Mutating a minibinder against GSTd1

The starting design is a 63-residue, three-helix minibinder modelled against GSTd1 from Pseudococcidae.

Target sequence: MKLYYTESSPPCRTIILLANILNIKLELILTSPKKGETKTAFFLQMNPQHVVPTLVDDDGYVVWESRVIAKYLLAKYAEKSDLYPSDFYTRLEVDKVLDFDLGTVFRRASDYIIPILFTGKTDPTKTPKLDDAMNVLSEILKRGNSNFIVGKKLTIADISLITVVSSLEAAGYDFSEYPSIVSWLRNIRNTIPDYESIGVKGELAFKTMIDACLK

Starting design: GLDDFTPAEIEVLFDRAKELAGENEDFARLYNLVMATTDPEEYNRVAGILLSATEKFVVHFGR

The predicted pose of the binder on its target:
Amino acid sequence: MKLYYTESSPPCRTIILLANILNIKLELILTSPKKGETKTAFFLQMNPQHVVPTLVDDDGYVVWESRVIAKYLLAKYAEKSDLYPSDFYTRLEVDKVLDFDLGTVFRRASDYIIPILFTGKTDPTKTPKLDDAMNVLSEILKRGNSNFIVGKKLTIADISLITVVSSLEAAGYDFSEYPSIVSWLRNIRNTIPDYESIGVKGELAFKTMIDACLK
Amino acid sequence: GLDDFTPAEIEVLFDRAKELAGENEDFARLYNLVMATTDPEEYNRVAGILLSATEKFVVHFGR
Repeated sequence: MKLYYTESSPPCRTIILLANILNIKLELILTSPKKGETKTAFFLQMNPQHVVPTLVDDDGYVVWESRVIAKYLLAKYAEKSDLYPSDFYTRLEVDKVLDFDLGTVFRRASDYIIPILFTGKTDPTKTPKLDDAMNVLSEILKRGNSNFIVGKKLTIADISLITVVSSLEAAGYDFSEYPSIVSWLRNIRNTIPDYESIGVKGELAFKTMIDACLK
Repeated sequence: GLDDFTPAEIEVLFDRAKELAGENEDFARLYNLVMATTDPEEYNRVAGILLSATEKFVVHFGR
């Protein structure tokens, strides 16, 4: 099973963490944006959207979009796992949080971080929308009365969100107003197997990049 | 500056920067500034910023 990836990318880190939890061995293929490796004829034939992560299974099936890759791995290799619960309403809550993650949290985190890449400084005009997304995330955690985003157990929604939220933490976003998110970060880092090696490696790769930008 | 990149890397990263300019307002603003810059020293400076940010974004974000 092959994963075309970059080391610090939150979506790529999600799939690496999940594969380790599932005991799935990945052949990791580092992809260079400088060399146009996602736009070669070979890569475009596999994935016309030209993004990483891109997964190629042993049967030749190709899947991209990290949140779909996560569902693919659970449905095919661990259908009884609590990481993607079979209970109808619980699964809908996981799917709802994954859509919130992609469409709101990841988008607004990207919009917040992009100015740092240009100037080494945050842009205050980006903060209100990101604060709103963090308020919603905090409210979901409080209403669940839990250190997991859905129910009382780890799901793919937590694994996806931690890679984005930890990248915001590395970028210097102040979570002091969100004790539920701080507690959740600690809980997820303590719950995911081998997070101190695999998870921290990805967090440090992102932090090294962002620290080189900050003024 | 552009000196941090090979000619092949410059071509690839400008193509990526143009795509990002269609998706994000900050990339659009900087891309348009680069395309409108006529002073060679200023062009080298702002194009360098654009390509460095483009590389960092495509490496570190994904989908």

The binder's first helix lies beside target K34 and K39. Its second and third helices meet a hydrophobic patch formed by target I114, L117 and F118, and its C-terminal end reaches target S8, F106 and F206.

All structures and binding outcomes here are computed predictions, not experimental measurements. Each design mutates the incumbent, meaning the best binder so far, and is compared with it.

1. Problem: Binder K56, in helix 3, rests against target L117, M209 and C213. True or false: K56P weakens predicted binding. Solution: True, by a large margin, and the incumbent stays. The variant cannot be placed reliably on the target. Proline probably disrupts the helix while also removing lysine's long contact surface.

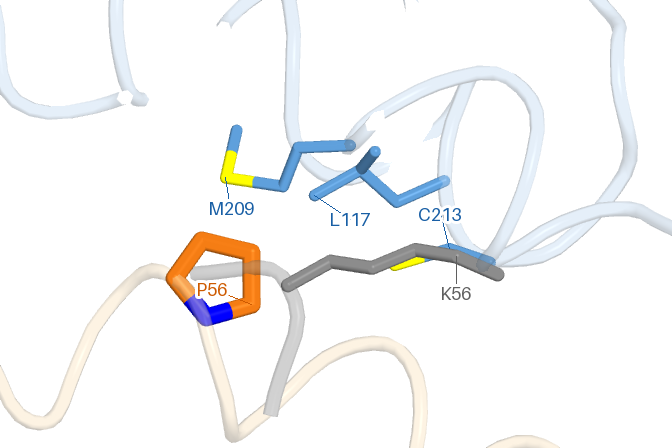
K56P is shown near target L117, M209 and C213, with the old side chain gray, the new one orange and target residues blue. In every panel, a dashed line is a polar contact in that particular model; the description keeps to bonds found in a majority of the models.

2. Problem: Binder E55, in helix 3, lies against target K34 and forms a salt bridge with it. Is E55D predicted to bind worse than the incumbent? Solution: No, they are comparable, and E55 stays. The shorter aspartate still touches K34 but loses the salt bridge, suggesting that this ion pair contributes little.

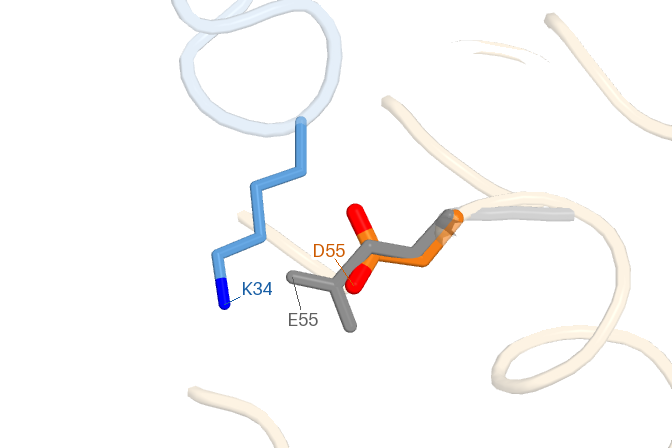
E55D is shown beside target K34.

3. Problem: Binder F57, in helix 3, sits on target I114 and L117. Is F57K expected to bind the target less well than the incumbent? Solution: Yes, far less well, so it is dropped. No dependable binding arrangement emerges. The likely cause is the cost of putting a charge against a hydrophobic patch.

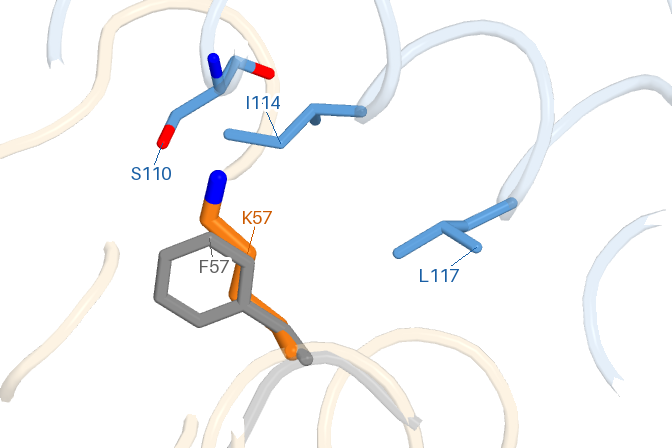
F57K, superimposed on the earlier design's pose, appears with target S110, I114 and L117.

4. Problem: Binder N24, in the loop after helix 1, hydrogen-bonds to target D111 and touches target I114. True or false: N24S weakens predicted binding. Solution: False; it barely shifts, and N24 stays. Serine only grazes I114, while binder D26 gains contact with that residue and binder F57 with target S110. The hydrogen bond appears dispensable, or else these gains offset its loss.

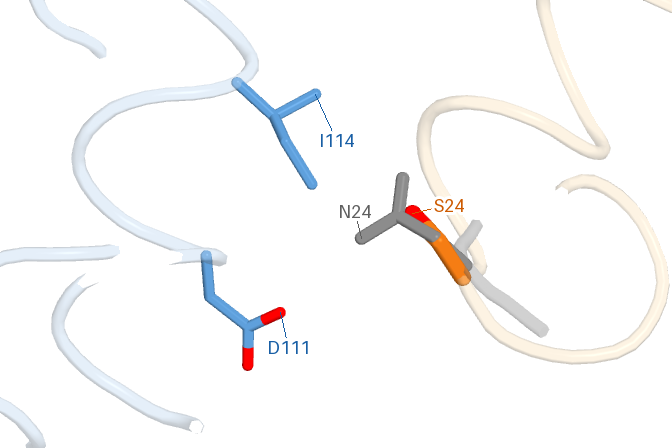
N24S is shown with target D111 and I114.

5. Problem: Binder D26, early in helix 2, touches target F118 and forms a salt bridge with target K126, close to the like charge of target D123. Is D26P predicted to bind worse than the incumbent? Solution: Yes, far worse, and it is discarded. Proline keeps the F118 contact but loses the salt bridge, and the hydrogen bonds from binder N24 to target D111 and binder R16 to target H50 disappear. Lost charge and a constrained backbone may both contribute.

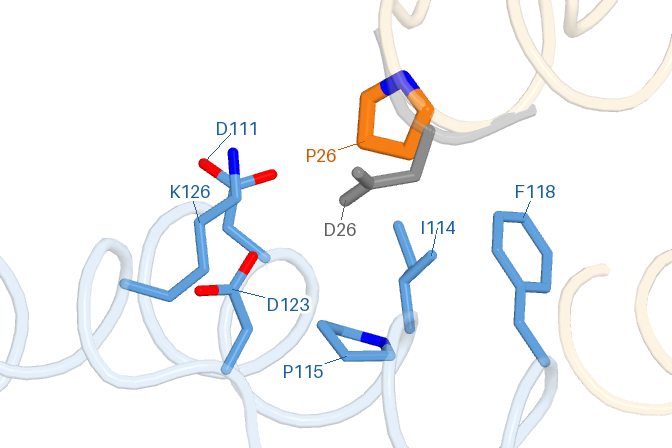
D26P is shown among target D111, I114, P115, F118, D123 and K126.

6. Problem: Binder R29, in helix 2, has no consistent contact with the target. Is R29E expected to bind less well than the incumbent? Solution: No, it is equivalent, and R29 stays. Glutamate finds no lasting partner either, which probably explains why reversing the charge matters so little.

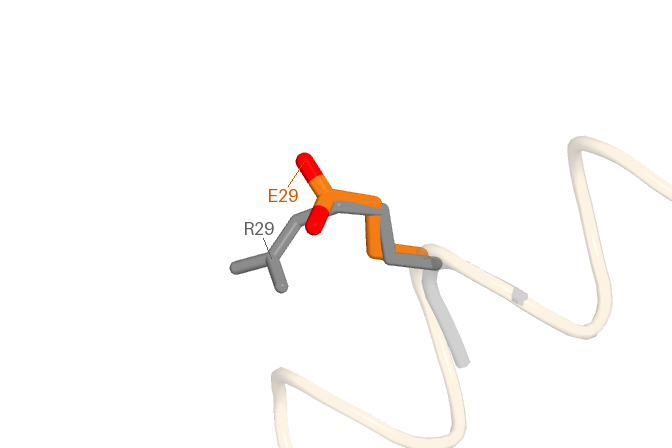
R29E is shown with no target residue near enough to draw.

7. Problem: Binder V12, in helix 1, nestles against target K34, K35 and G36. True or false: V12Q weakens predicted binding. Solution: False; it hardly changes, and V12 stays. Glutamine keeps only the G36 contact, so close packing by valine seems unnecessary here.

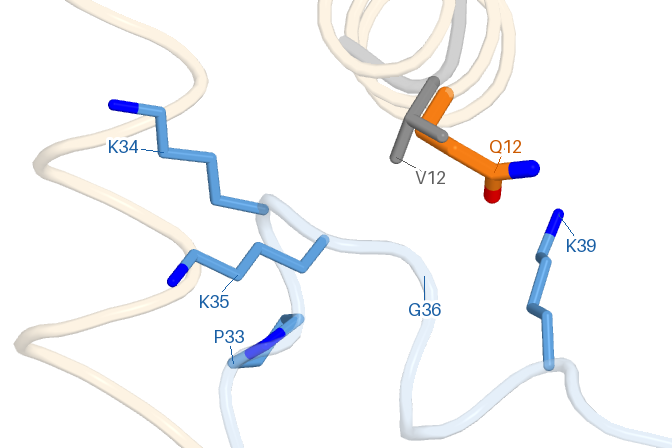
V12Q is shown with target P33, K34, K35, G36 and K39.

8. Problem: Binder F61, in the tail, fits among target F106, S110, I113 and F206, with a backbone hydrogen bond to target S9. Is F61E predicted to bind worse than the incumbent? Solution: Yes, worse, so F61 stays. Glutamate gives up those contacts and merely brushes target V51, while binder helix 1 loses polar contacts too. A carboxylate is presumably a poor match for this largely nonpolar pocket.

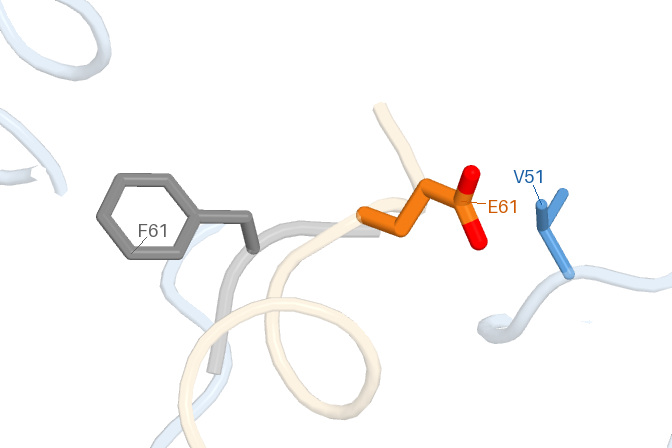
F61E is shown near target V51, with the old binder superimposed on the new pose.

9. Problem: Binder R16, in helix 1, hydrogen-bonds to target H50 and lies near the positive charge of target K39. Is R16D expected to bind the target less well than the incumbent? Solution: No, it is predicted to bind better and becomes the incumbent. Aspartate forms a salt bridge with K39. Binder F57 gains contact with target S110 and binder F61 with target P10 and A109, although binder R63 loses its salt bridge to target E65. Relief of charge repulsion is a plausible reason for the gain.

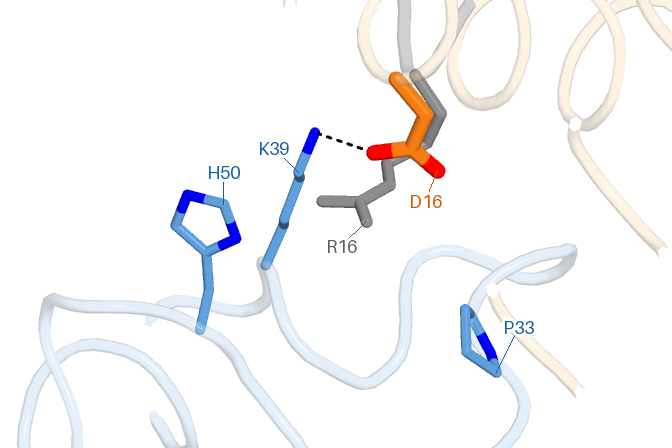
R16D is shown with target P33, K39 and H50.

10. Problem: Binder F27, in helix 2, presses against target I114 and F118. True or false: F27W weakens predicted binding. Solution: True, and the incumbent stays. Tryptophan touches the same residues, but binder N24 loses its hold on target D111 and I114, and binder E23 loses a backbone hydrogen bond to target R107. The larger ring may push the neighboring loop away.

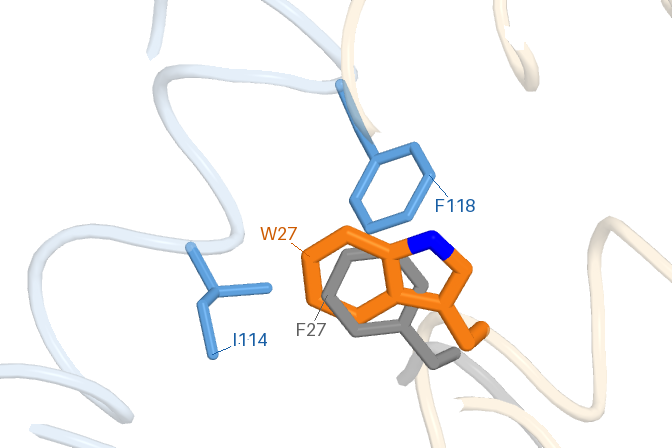
F27W is shown against target I114 and F118.

11. Problem: Binder V58, in helix 3, touches target P33. Is V58L predicted to bind worse than the incumbent? Solution: No, better, and the incumbent now carries R16D/V58L. Leucine also touches P33, while binder F5 loses contact with target K34 and binder H60 packs less closely against target S8. The contacts do not explain the gain, though the longer side chain may fit the proline ring more comfortably.

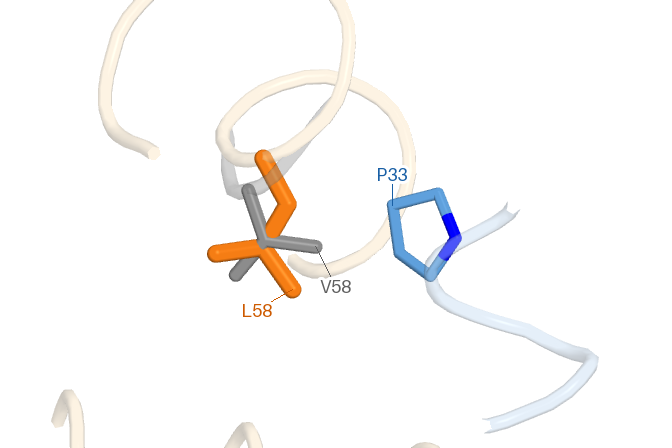
V58L is shown beside target P33.

12. Problem: Binder D16 forms a salt bridge from helix 1 to target K39. Is D16E expected to bind the target less well than the incumbent? Solution: No, it is equivalent, and D16 stays. Glutamate makes the same bridge, probably because the flexible lysine accommodates either length of acid.

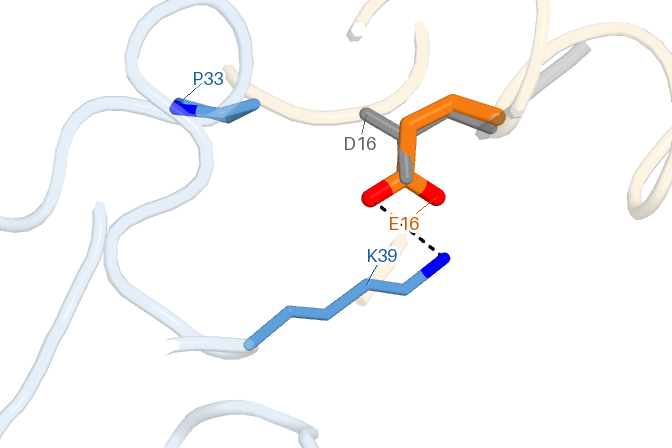
D16E is shown with target P33 and K39.

13. Problem: Binder E55, in helix 3, still touches target K34 and pairs with its charge. True or false: E55R weakens predicted binding. Solution: True, so E55 stays. Arginine keeps the contact but brings two positive charges together. Since aspartate loses the salt bridge without an evident penalty, repulsion is a likelier cause than the missing bridge.

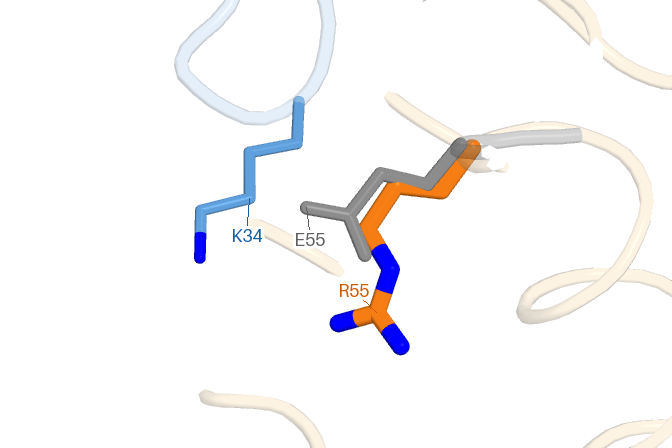
E55R is shown beside target K34.

14. Problem: Binder D16, in helix 1, remains paired with target K39. Is D16S predicted to bind worse than the incumbent? Solution: No, they are comparable, and D16 stays. Serine hydrogen-bonds to K39, and binder E19 gains a hydrogen bond to target H50. With a neutral residue doing as well as either acid, the benefit of R16D probably comes mostly from removing arginine.

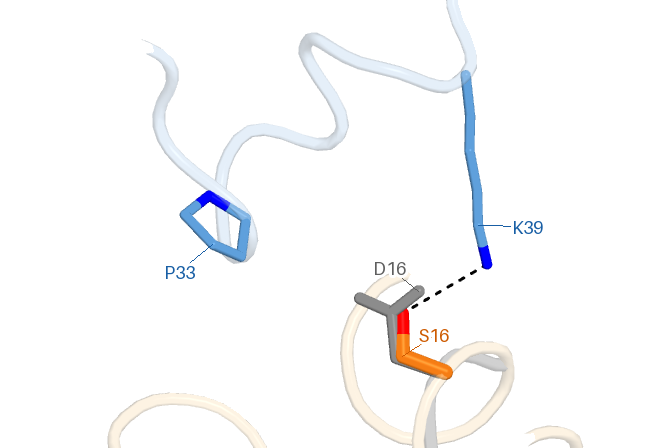
D16S is shown with target P33 and K39.

15. Problem: Binder N24, in the loop leading into helix 2, still bonds to target D111 and rests on target I114. Is N24P expected to bind the target less well than the incumbent? Solution: Yes, far less well, and it is dropped. Its position on the target becomes uncertain. Because serine is tolerated without the hydrogen bond, proline's rigid backbone probably distorts the loop.

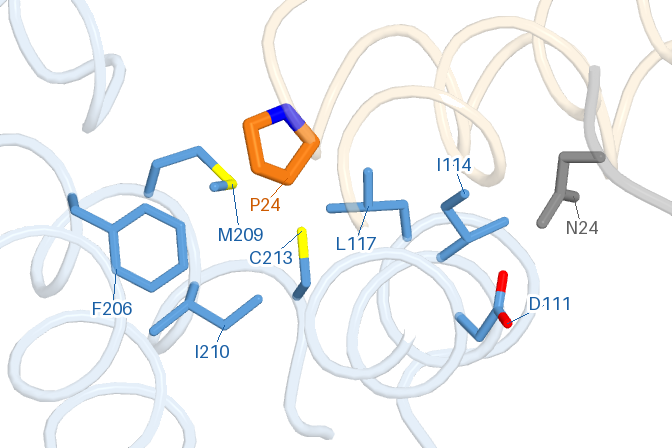
N24P, superimposed on the earlier design's pose, appears with target D111, I114, L117, F206, M209, I210 and C213.

16. Problem: Binder F57, in helix 3, now contacts target S110, I114 and L117. True or false: F57L weakens predicted binding. Solution: False; it barely moves, and F57 stays. Leucine loses S110 but still covers I114 and L117. Taken with F57K, this suggests that hydrophobic character matters more here than an aromatic ring.

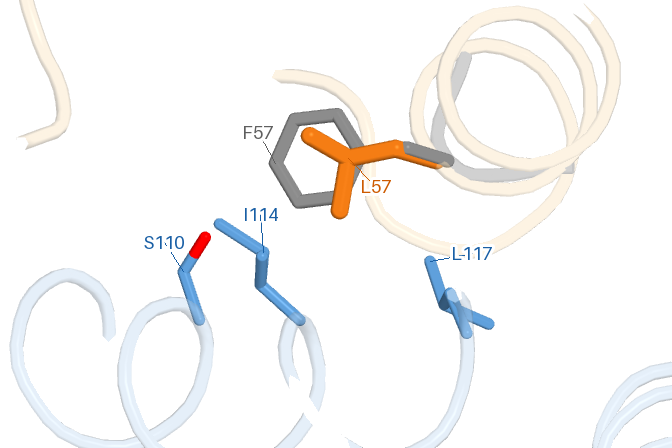
F57L is shown with target S110, I114 and L117.

17. Problem: Binder L30, in helix 2, leans on target F118. Is L30I predicted to bind worse than the incumbent? Solution: No, they are comparable, and L30 stays. Isoleucine keeps the contact, binder L50 also reaches target F118, and binder R63 touches target V51. The two similarly sized hydrophobic side chains seem interchangeable here.

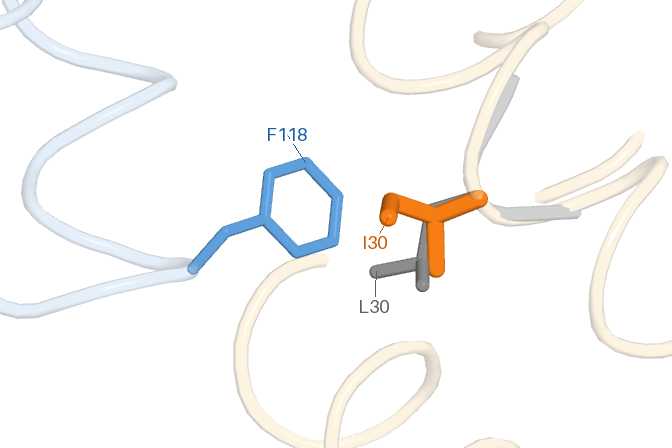
L30I is shown beside target F118.

The best design overall carries R16D/V58L and is predicted to bind far better than the start, with a confidently modelled interface.

Final design: GLDDFTPAEIEVLFDDAKELAGENEDFARLYNLVMATTDPEEYNRVAGILLSATEKFLVHFGR

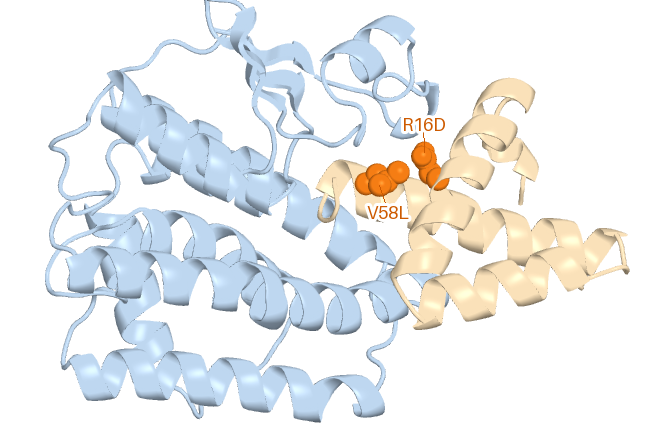
The final complex has the target in pale blue and the binder in pale orange, with the R16D/V58L side chains as orange spheres.

The predictions favor a binder that covers the target's hydrophobic surfaces with nonpolar side chains. Binder F61 suits the pocket around target F106, I113 and F206, and binder position 57 takes phenylalanine or leucine against target I114 and L117. Beside target F118, binder position 27 prefers phenylalanine to tryptophan, while position 30 accepts leucine or isoleucine. Against target P33, leucine is favored over valine at binder position 58.

Near the target's lysines, avoiding a like charge appears to matter more than making a salt bridge. Binder position 16 accepts aspartate, glutamate or serine opposite target K39, and binder position 55 accepts either acid opposite target K34. The predictions disfavor arginine at both sites, as well as lysine at binder position 57, glutamate at 61, and proline at 24, 26 or 56.